A binder for this site on the HTH gntR-type domain-containing protein from Leuconostoc had to cover hydrophobic side chains while accommodating the acidic ones among them. Burying nonpolar surface is generally favorable, but taking water away from a carboxylate is costly unless a hydrogen bond or an opposite charge compensates. All structures here were computer-generated, and the effects on binding were predicted from them rather than measured.

Target sequence: MAQIQRNQPLYEQLMWRIKAQVADGVLIKGEKLPSVREMALIEGLNPNTVAKAYKALEVQHVIETVTGKGTFVSANDDQVADQRLIEELREQLGEVVIEAKRAAISAQQLNDWIAEAYGTSTKKPARENA

Starting minibinder, 90 residues: SEEEEERFEYYMRRIREYLERKAERRFKNFKNKELIKRIIEKLLRKMAEPILEFVRRNPNLDPDVEEVVINWRGKQFFRELVKELRKYEQ

The binder's third helix supplied most of the starting interface. Its Trp72 lay among the target's Ile18, Leu27, Leu33, Pro34, Met39 and Ile42, while its Lys75, Gln76 and Arg79 paired with the target's Glu31, Glu43 and Asp24, respectively. Each trial altered the best design so far, called the parent sequence.

## Trial 1: Lys42 and Asn58

Glycine in place of Lys42, together with histidine in place of Asn58, pushed predicted binding upward. Binder position 42, in the second helix, had no steady contact with the target before or after. In the following loop, Asn58 had only grazed the target's Leu41, whereas the histidine ring rested against it. Better coverage of that leucine was a plausible cause, although neither change was tested alone. Both were carried forward.

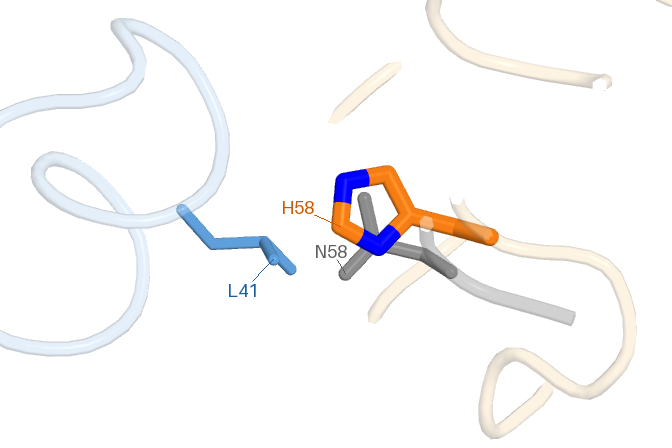
Histidine in place of Asn58 beside the target's Leu41, with the old side chain gray, the new one orange and the target residue blue. Only one of the repeated predictions is pictured each time, with dashes for its possible hydrogen bonds; the discussion ignores those that don't recur across predictions.

## Trial 2: Phe54

When tryptophan in place of Phe54 was compared with the parent sequence, the predicted advantage went to the parent. Phenylalanine, in the second helix, had lain against the target's Leu41, but tryptophan only brushed Leu41 and Ile42. The larger ring apparently fitted this surface less closely, and phenylalanine stayed.

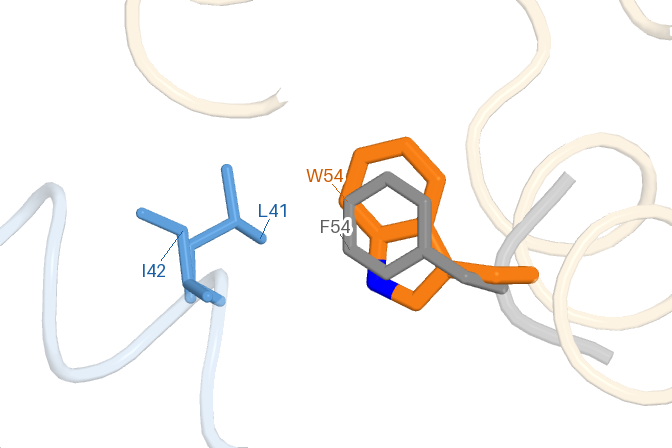
Tryptophan in place of Phe54, with the target's Leu41 and Ile42.

## Trial 3: Val69 and Arg79

When proline in place of Val69 and lysine in place of Arg79 were introduced, predicted binding was greatly weakened. Val69 had covered the target's Ile42, and Arg79 had stretched across the target's Ala20, Gln21 and Val26 while forming a salt bridge with Asp24. The variant could not be placed reliably on the target, so its contacts were unknown. Proline might have distorted the third helix, or lysine might have substituted poorly for arginine. Neither was kept.

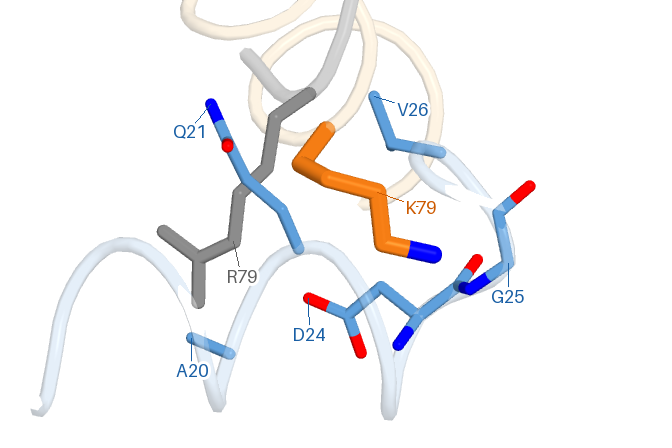
Lysine in place of Arg79, with the variant laid onto the earlier design's pose beside the target's Ala20, Gln21, Asp24, Gly25 and Val26.

## Trial 4: Glu84 and Tyr88

With proline in place of Glu84 and leucine in place of Tyr88, the modelled complex seemed more loosely bound. Neither position engaged the target steadily in either design, so direct contacts did not explain the loss. Proline lacks the backbone amide hydrogen used in helical hydrogen bonds and may have unsettled the end of the third helix, but its effect was not isolated. Both changes were dropped.

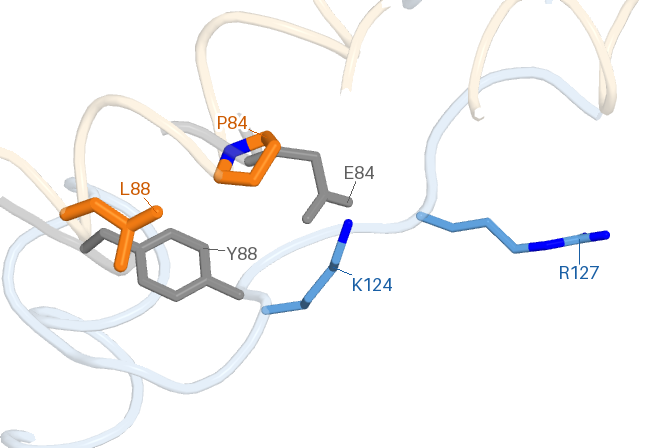
Proline in place of Glu84 and leucine in place of Tyr88, with the target's Lys124 and Arg127.

## Trial 5: Arg26

Lysine in place of Arg26 moved predicted binding essentially nowhere. Arginine had reached from the first helix to donate a hydrogen bond to the backbone of the target's Asp24, while lysine found no lasting partner. That bond therefore seemed to contribute little. The parent sequence was retained.

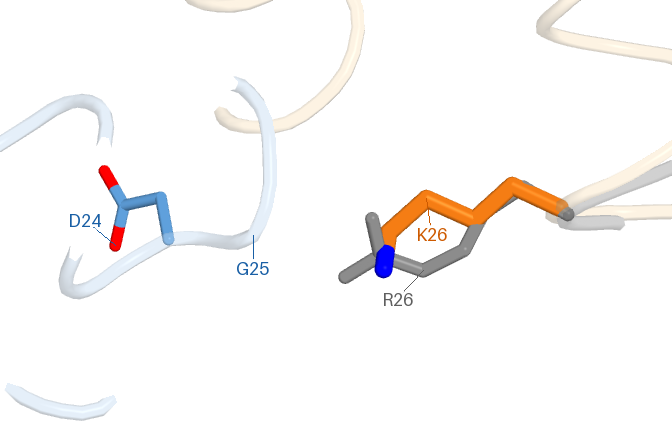
Lysine in place of Arg26, with the target's Asp24 and Gly25.

## Trial 6: Arg79

Set against the parent sequence, lysine in place of Arg79, now alone, was at a large predicted disadvantage. Lysine preserved the salt bridge to the target's Asp24 and the contact with Val26, but no longer covered Ala20 or Gln21. Elsewhere, the binder's Trp72, Arg73 and Lys75 lost their respective contacts with the target's Ile18, Ile42 backbone and Val26, although the binder's Gln76 gained a hydrogen bond to the target's Gln21.

Positive charge was evidently not enough, and arginine's flat guanidinium group may have offered a packing surface that lysine lacked. The change was rejected. It could also have accounted for the loss in trial 3, leaving the effect of that proline unresolved.

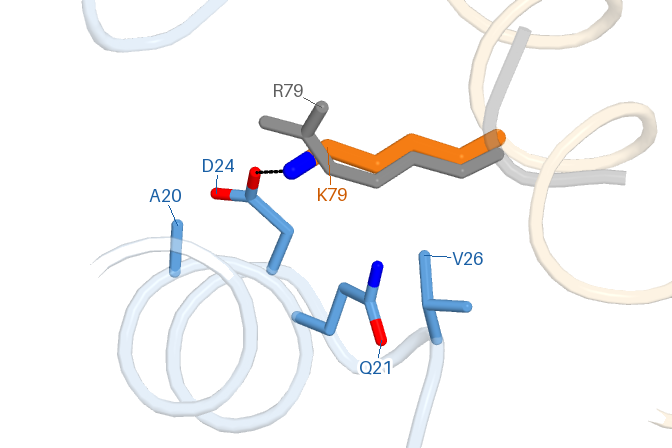
Lysine in place of Arg79, with the target's Ala20, Gln21, Asp24 and Val26.

## Trial 7: Val82

When isoleucine in place of Val82 was introduced, predicted binding improved. Valine, in the third helix, had made no persistent contact, whereas isoleucine lightly touched the target's Asp24 and Val26. One extra carbon may have helped fill the edge of the interface, though such light contact was only a tentative explanation. Isoleucine joined the parent sequence.

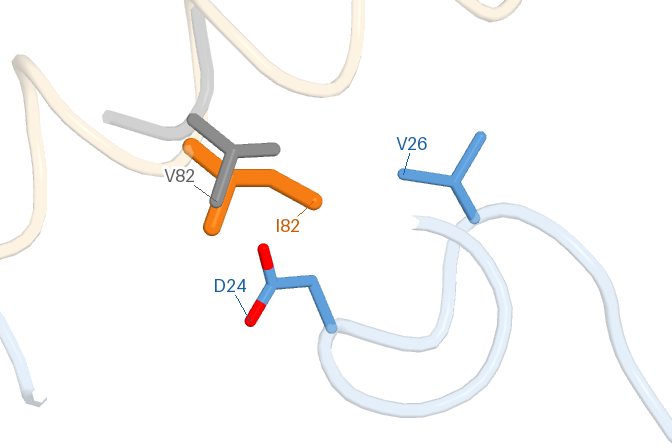
Isoleucine in place of Val82, with the target's Asp24 and Val26.

## Trial 8: Val69

With threonine in place of Val69, the modelled complex seemed just as tightly bound. Threonine has nearly the same branched shape as valine and still lay against the target's Ile42. The binder's Phe54 also reached that isoleucine, and its Trp72 gained a hydrogen bond to the target's Glu43. These additions brought no clear benefit, and valine stayed.

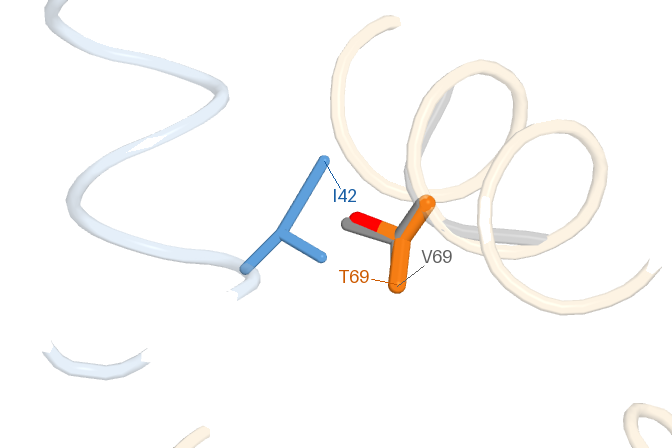
Threonine in place of Val69, with the target's Ile42.

## Trial 9: Glu34

Aspartate in place of Glu34 pushed predicted binding neither up nor down. The change shortened a side chain in the binder's second helix while preserving its charge, and neither acid held on to the target. It was not carried forward.

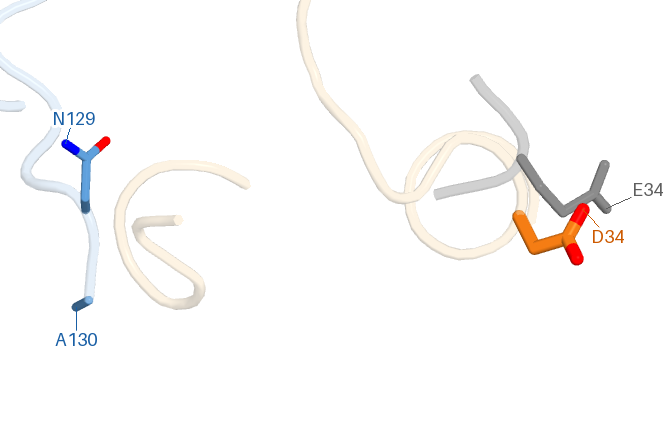
Aspartate in place of Glu34, with the target's Asn129 and Ala130.

## Trial 10: Phe78

Tyrosine in place of Phe78 tied with the parent sequence in predicted binding. Either ring leaned from the third helix onto the target's Val26, suggesting that the added hydroxyl neither helped nor obstructed this hydrophobic contact. Phenylalanine was retained.

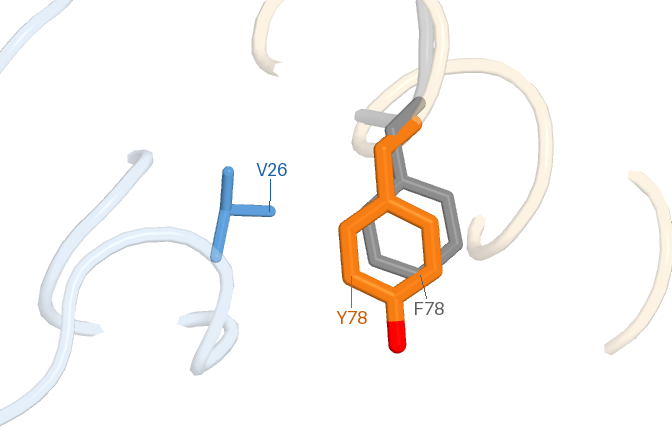
Tyrosine in place of Phe78, with the target's Val26.

## Trial 11: Arg79

When histidine in place of Arg79 was introduced, binding was predicted to improve. Histidine lay against the target's Ala20, Gln21, Asp24 and Val26, and a hydrogen bond to Asp24 replaced the salt bridge. The gain came even though the binder's Trp72 lost contact with the target's Ile18 and Gln21.

Histidine and arginine both have planar groups that donate hydrogen bonds, and both covered the target residues that lysine had left bare. Shape thus appeared to matter more here than charge, with the compact, usually neutral ring perhaps fitting best. Histidine was carried forward.

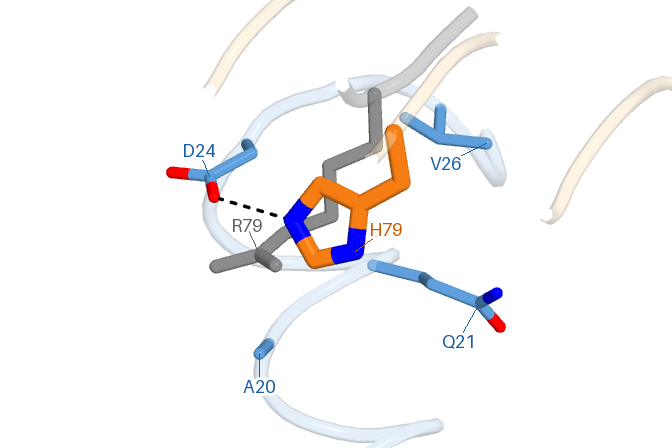
Histidine in place of Arg79, with the target's Ala20, Gln21, Asp24 and Val26.

## Trial 12: Val69

With threonine in place of Val69 in this new parent sequence, the modelled complex seemed no tighter or looser. Contact with the target's Ile42 persisted, while the binder's Trp72 recovered the target's Ile18 and Gln21 and formed a hydrogen bond to Glu43. Placing a hydroxyl beside a hydrophobic residue may have offset those gains. Valine again stayed.

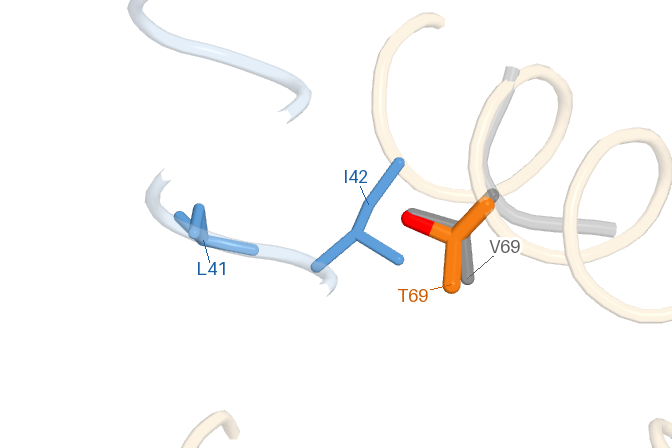
Threonine in place of Val69, with the target's Leu41 and Ile42.

## Trial 13: Tyr88

Alanine in place of Tyr88 left predicted binding about where it was. Neither residue, in the binder's terminal loop, made sustained contact with the target. The ring thus seemed dispensable, which pointed toward proline as the problem in trial 4 without proving it. Alanine was not adopted.

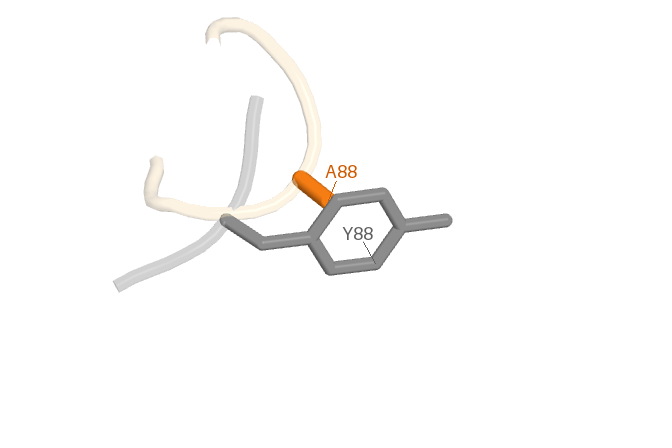
Alanine in place of Tyr88, with the old binder laid onto the new pose and no target residue close enough to draw.

## Trial 14: Phe54

Between isoleucine in place of Phe54 and the parent sequence, predicted binding was even. Phenylalanine had contacted the target's Leu41, and isoleucine settled against the neighboring Ile42 instead. Taken with trial 2, this suggested that close hydrophobic contact with either residue mattered more than aromatic character or size. The parent sequence stood.

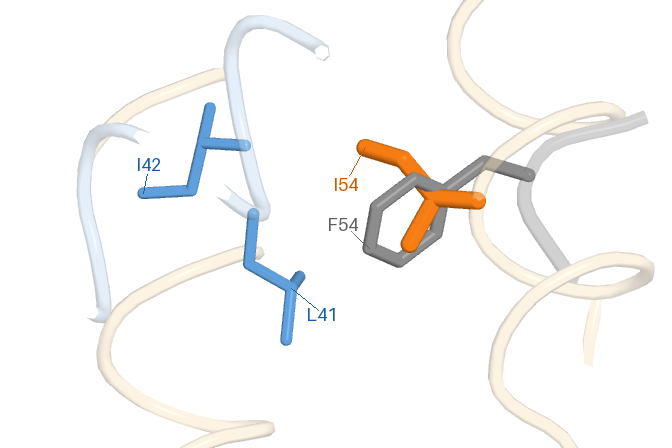
Isoleucine in place of Phe54, with the target's Leu41 and Ile42.

## Trial 15: Lys83

When valine in place of Lys83 was introduced, predicted binding was essentially unchanged. Although this position belonged to the third helix, neither side chain had a regular partner on the target, which probably explained why losing the charge mattered little. Lysine stayed.

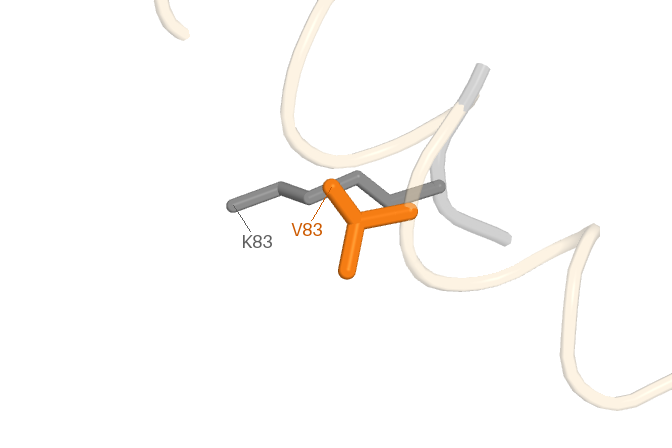
Valine in place of Lys83, with no target residue near enough to draw.

## Trial 16: Arg73 and Phe78

With threonine in place of Arg73 and tryptophan in place of Phe78, the modelled complex seemed about as tightly bound. Arginine had donated a hydrogen bond to the backbone of the target's Ile42, a residue that threonine only skimmed. Tryptophan maintained the contact with the target's Val26.

The binder's Gln76 switched its hydrogen bond from the target's Glu43 to Gln21, and the binder's Trp72 took over as donor to that glutamate. Meanwhile, the binder's Arg26 and Lys75 let go of the target's Asp24 backbone and Val26, respectively. Gains and losses may have balanced, but the individual effects could not be separated. Neither change was kept.

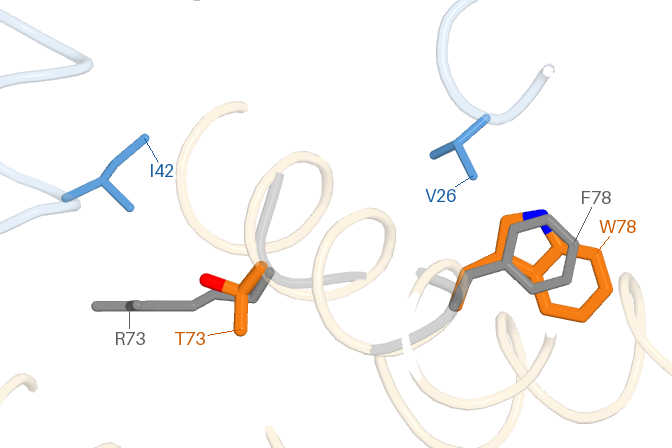
Threonine in place of Arg73 and tryptophan in place of Phe78, with the target's Val26 and Ile42.

## Trial 17: Glu84

Glutamine in place of Glu84 shifted predicted binding in neither direction and was not adopted. Neither residue contacted the target consistently from this spot late in the third helix. The negative charge appeared unnecessary, in keeping with the idea that trial 4 had disturbed the backbone.

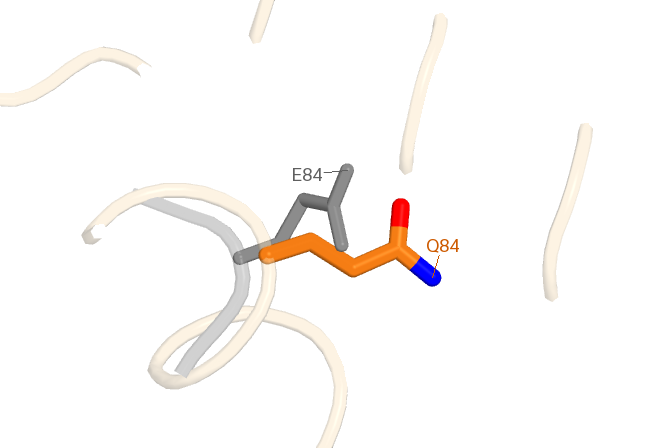
Glutamine in place of Glu84, with no target residue close enough to show.

## The resulting design

The best design came from trial 11: SEEEEERFEYYMRRIREYLERKAERRFKNFKNKELIKRIIEGLLRKMAEPILEFVRRHPNLDPDVEEVVINWRGKQFFHELIKELRKYEQ

It carried glycine in place of Lys42, histidine in place of Asn58, histidine in place of Arg79 and isoleucine in place of Val82. It was predicted to bind far better than the starting design, and its interface was modelled with confidence. Some unchanged residues had also acquired contacts: the binder's Leu61 met the target's Leu41, its Arg86 formed a salt bridge with the target's Asp24 and lay against Gly119, and its Lys87 reached the target's Pro125.

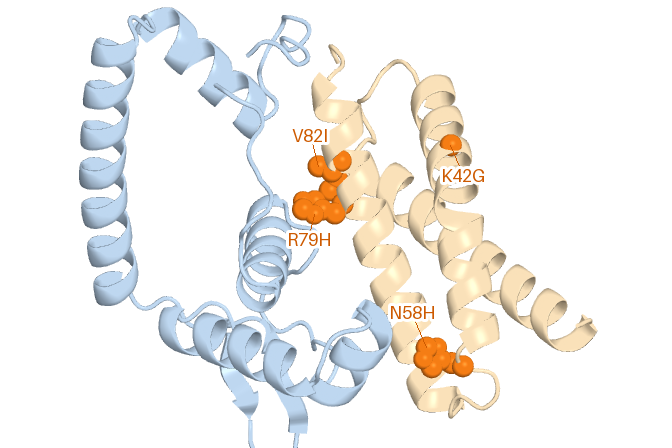
The whole final complex, with the target pale blue, the binder pale orange and the side chains that differ from the start as orange spheres.

The predictions favored a helix that laid nonpolar side chains over the target's hydrophobic residues and offered polar partners to its acids. At its center, the binder's Trp72 covered the target's Leu27, Pro34, Met39 and Ile42. Around it, the binder's Val68 met the target's Pro34 and Glu38, and its Lys75 and Gln76 paired with the target's Glu31 and Glu43. None of these binder residues was varied, so their importance was inferred from structure alone.

The clearest preference was at binder position 79, for a planar hydrogen-bond donor that engaged the target's Asp24 while covering Ala20, Gln21 and Val26. Histidine did best. Isoleucine was favored at position 82, as was histidine at 58 when accompanied by glycine at 42. Position 69 accepted valine or threonine, position 54 phenylalanine or isoleucine, and position 78 each aromatic ring tried. The predictions argued against lysine at 79, tryptophan at 54 and, less certainly, proline in the third helix.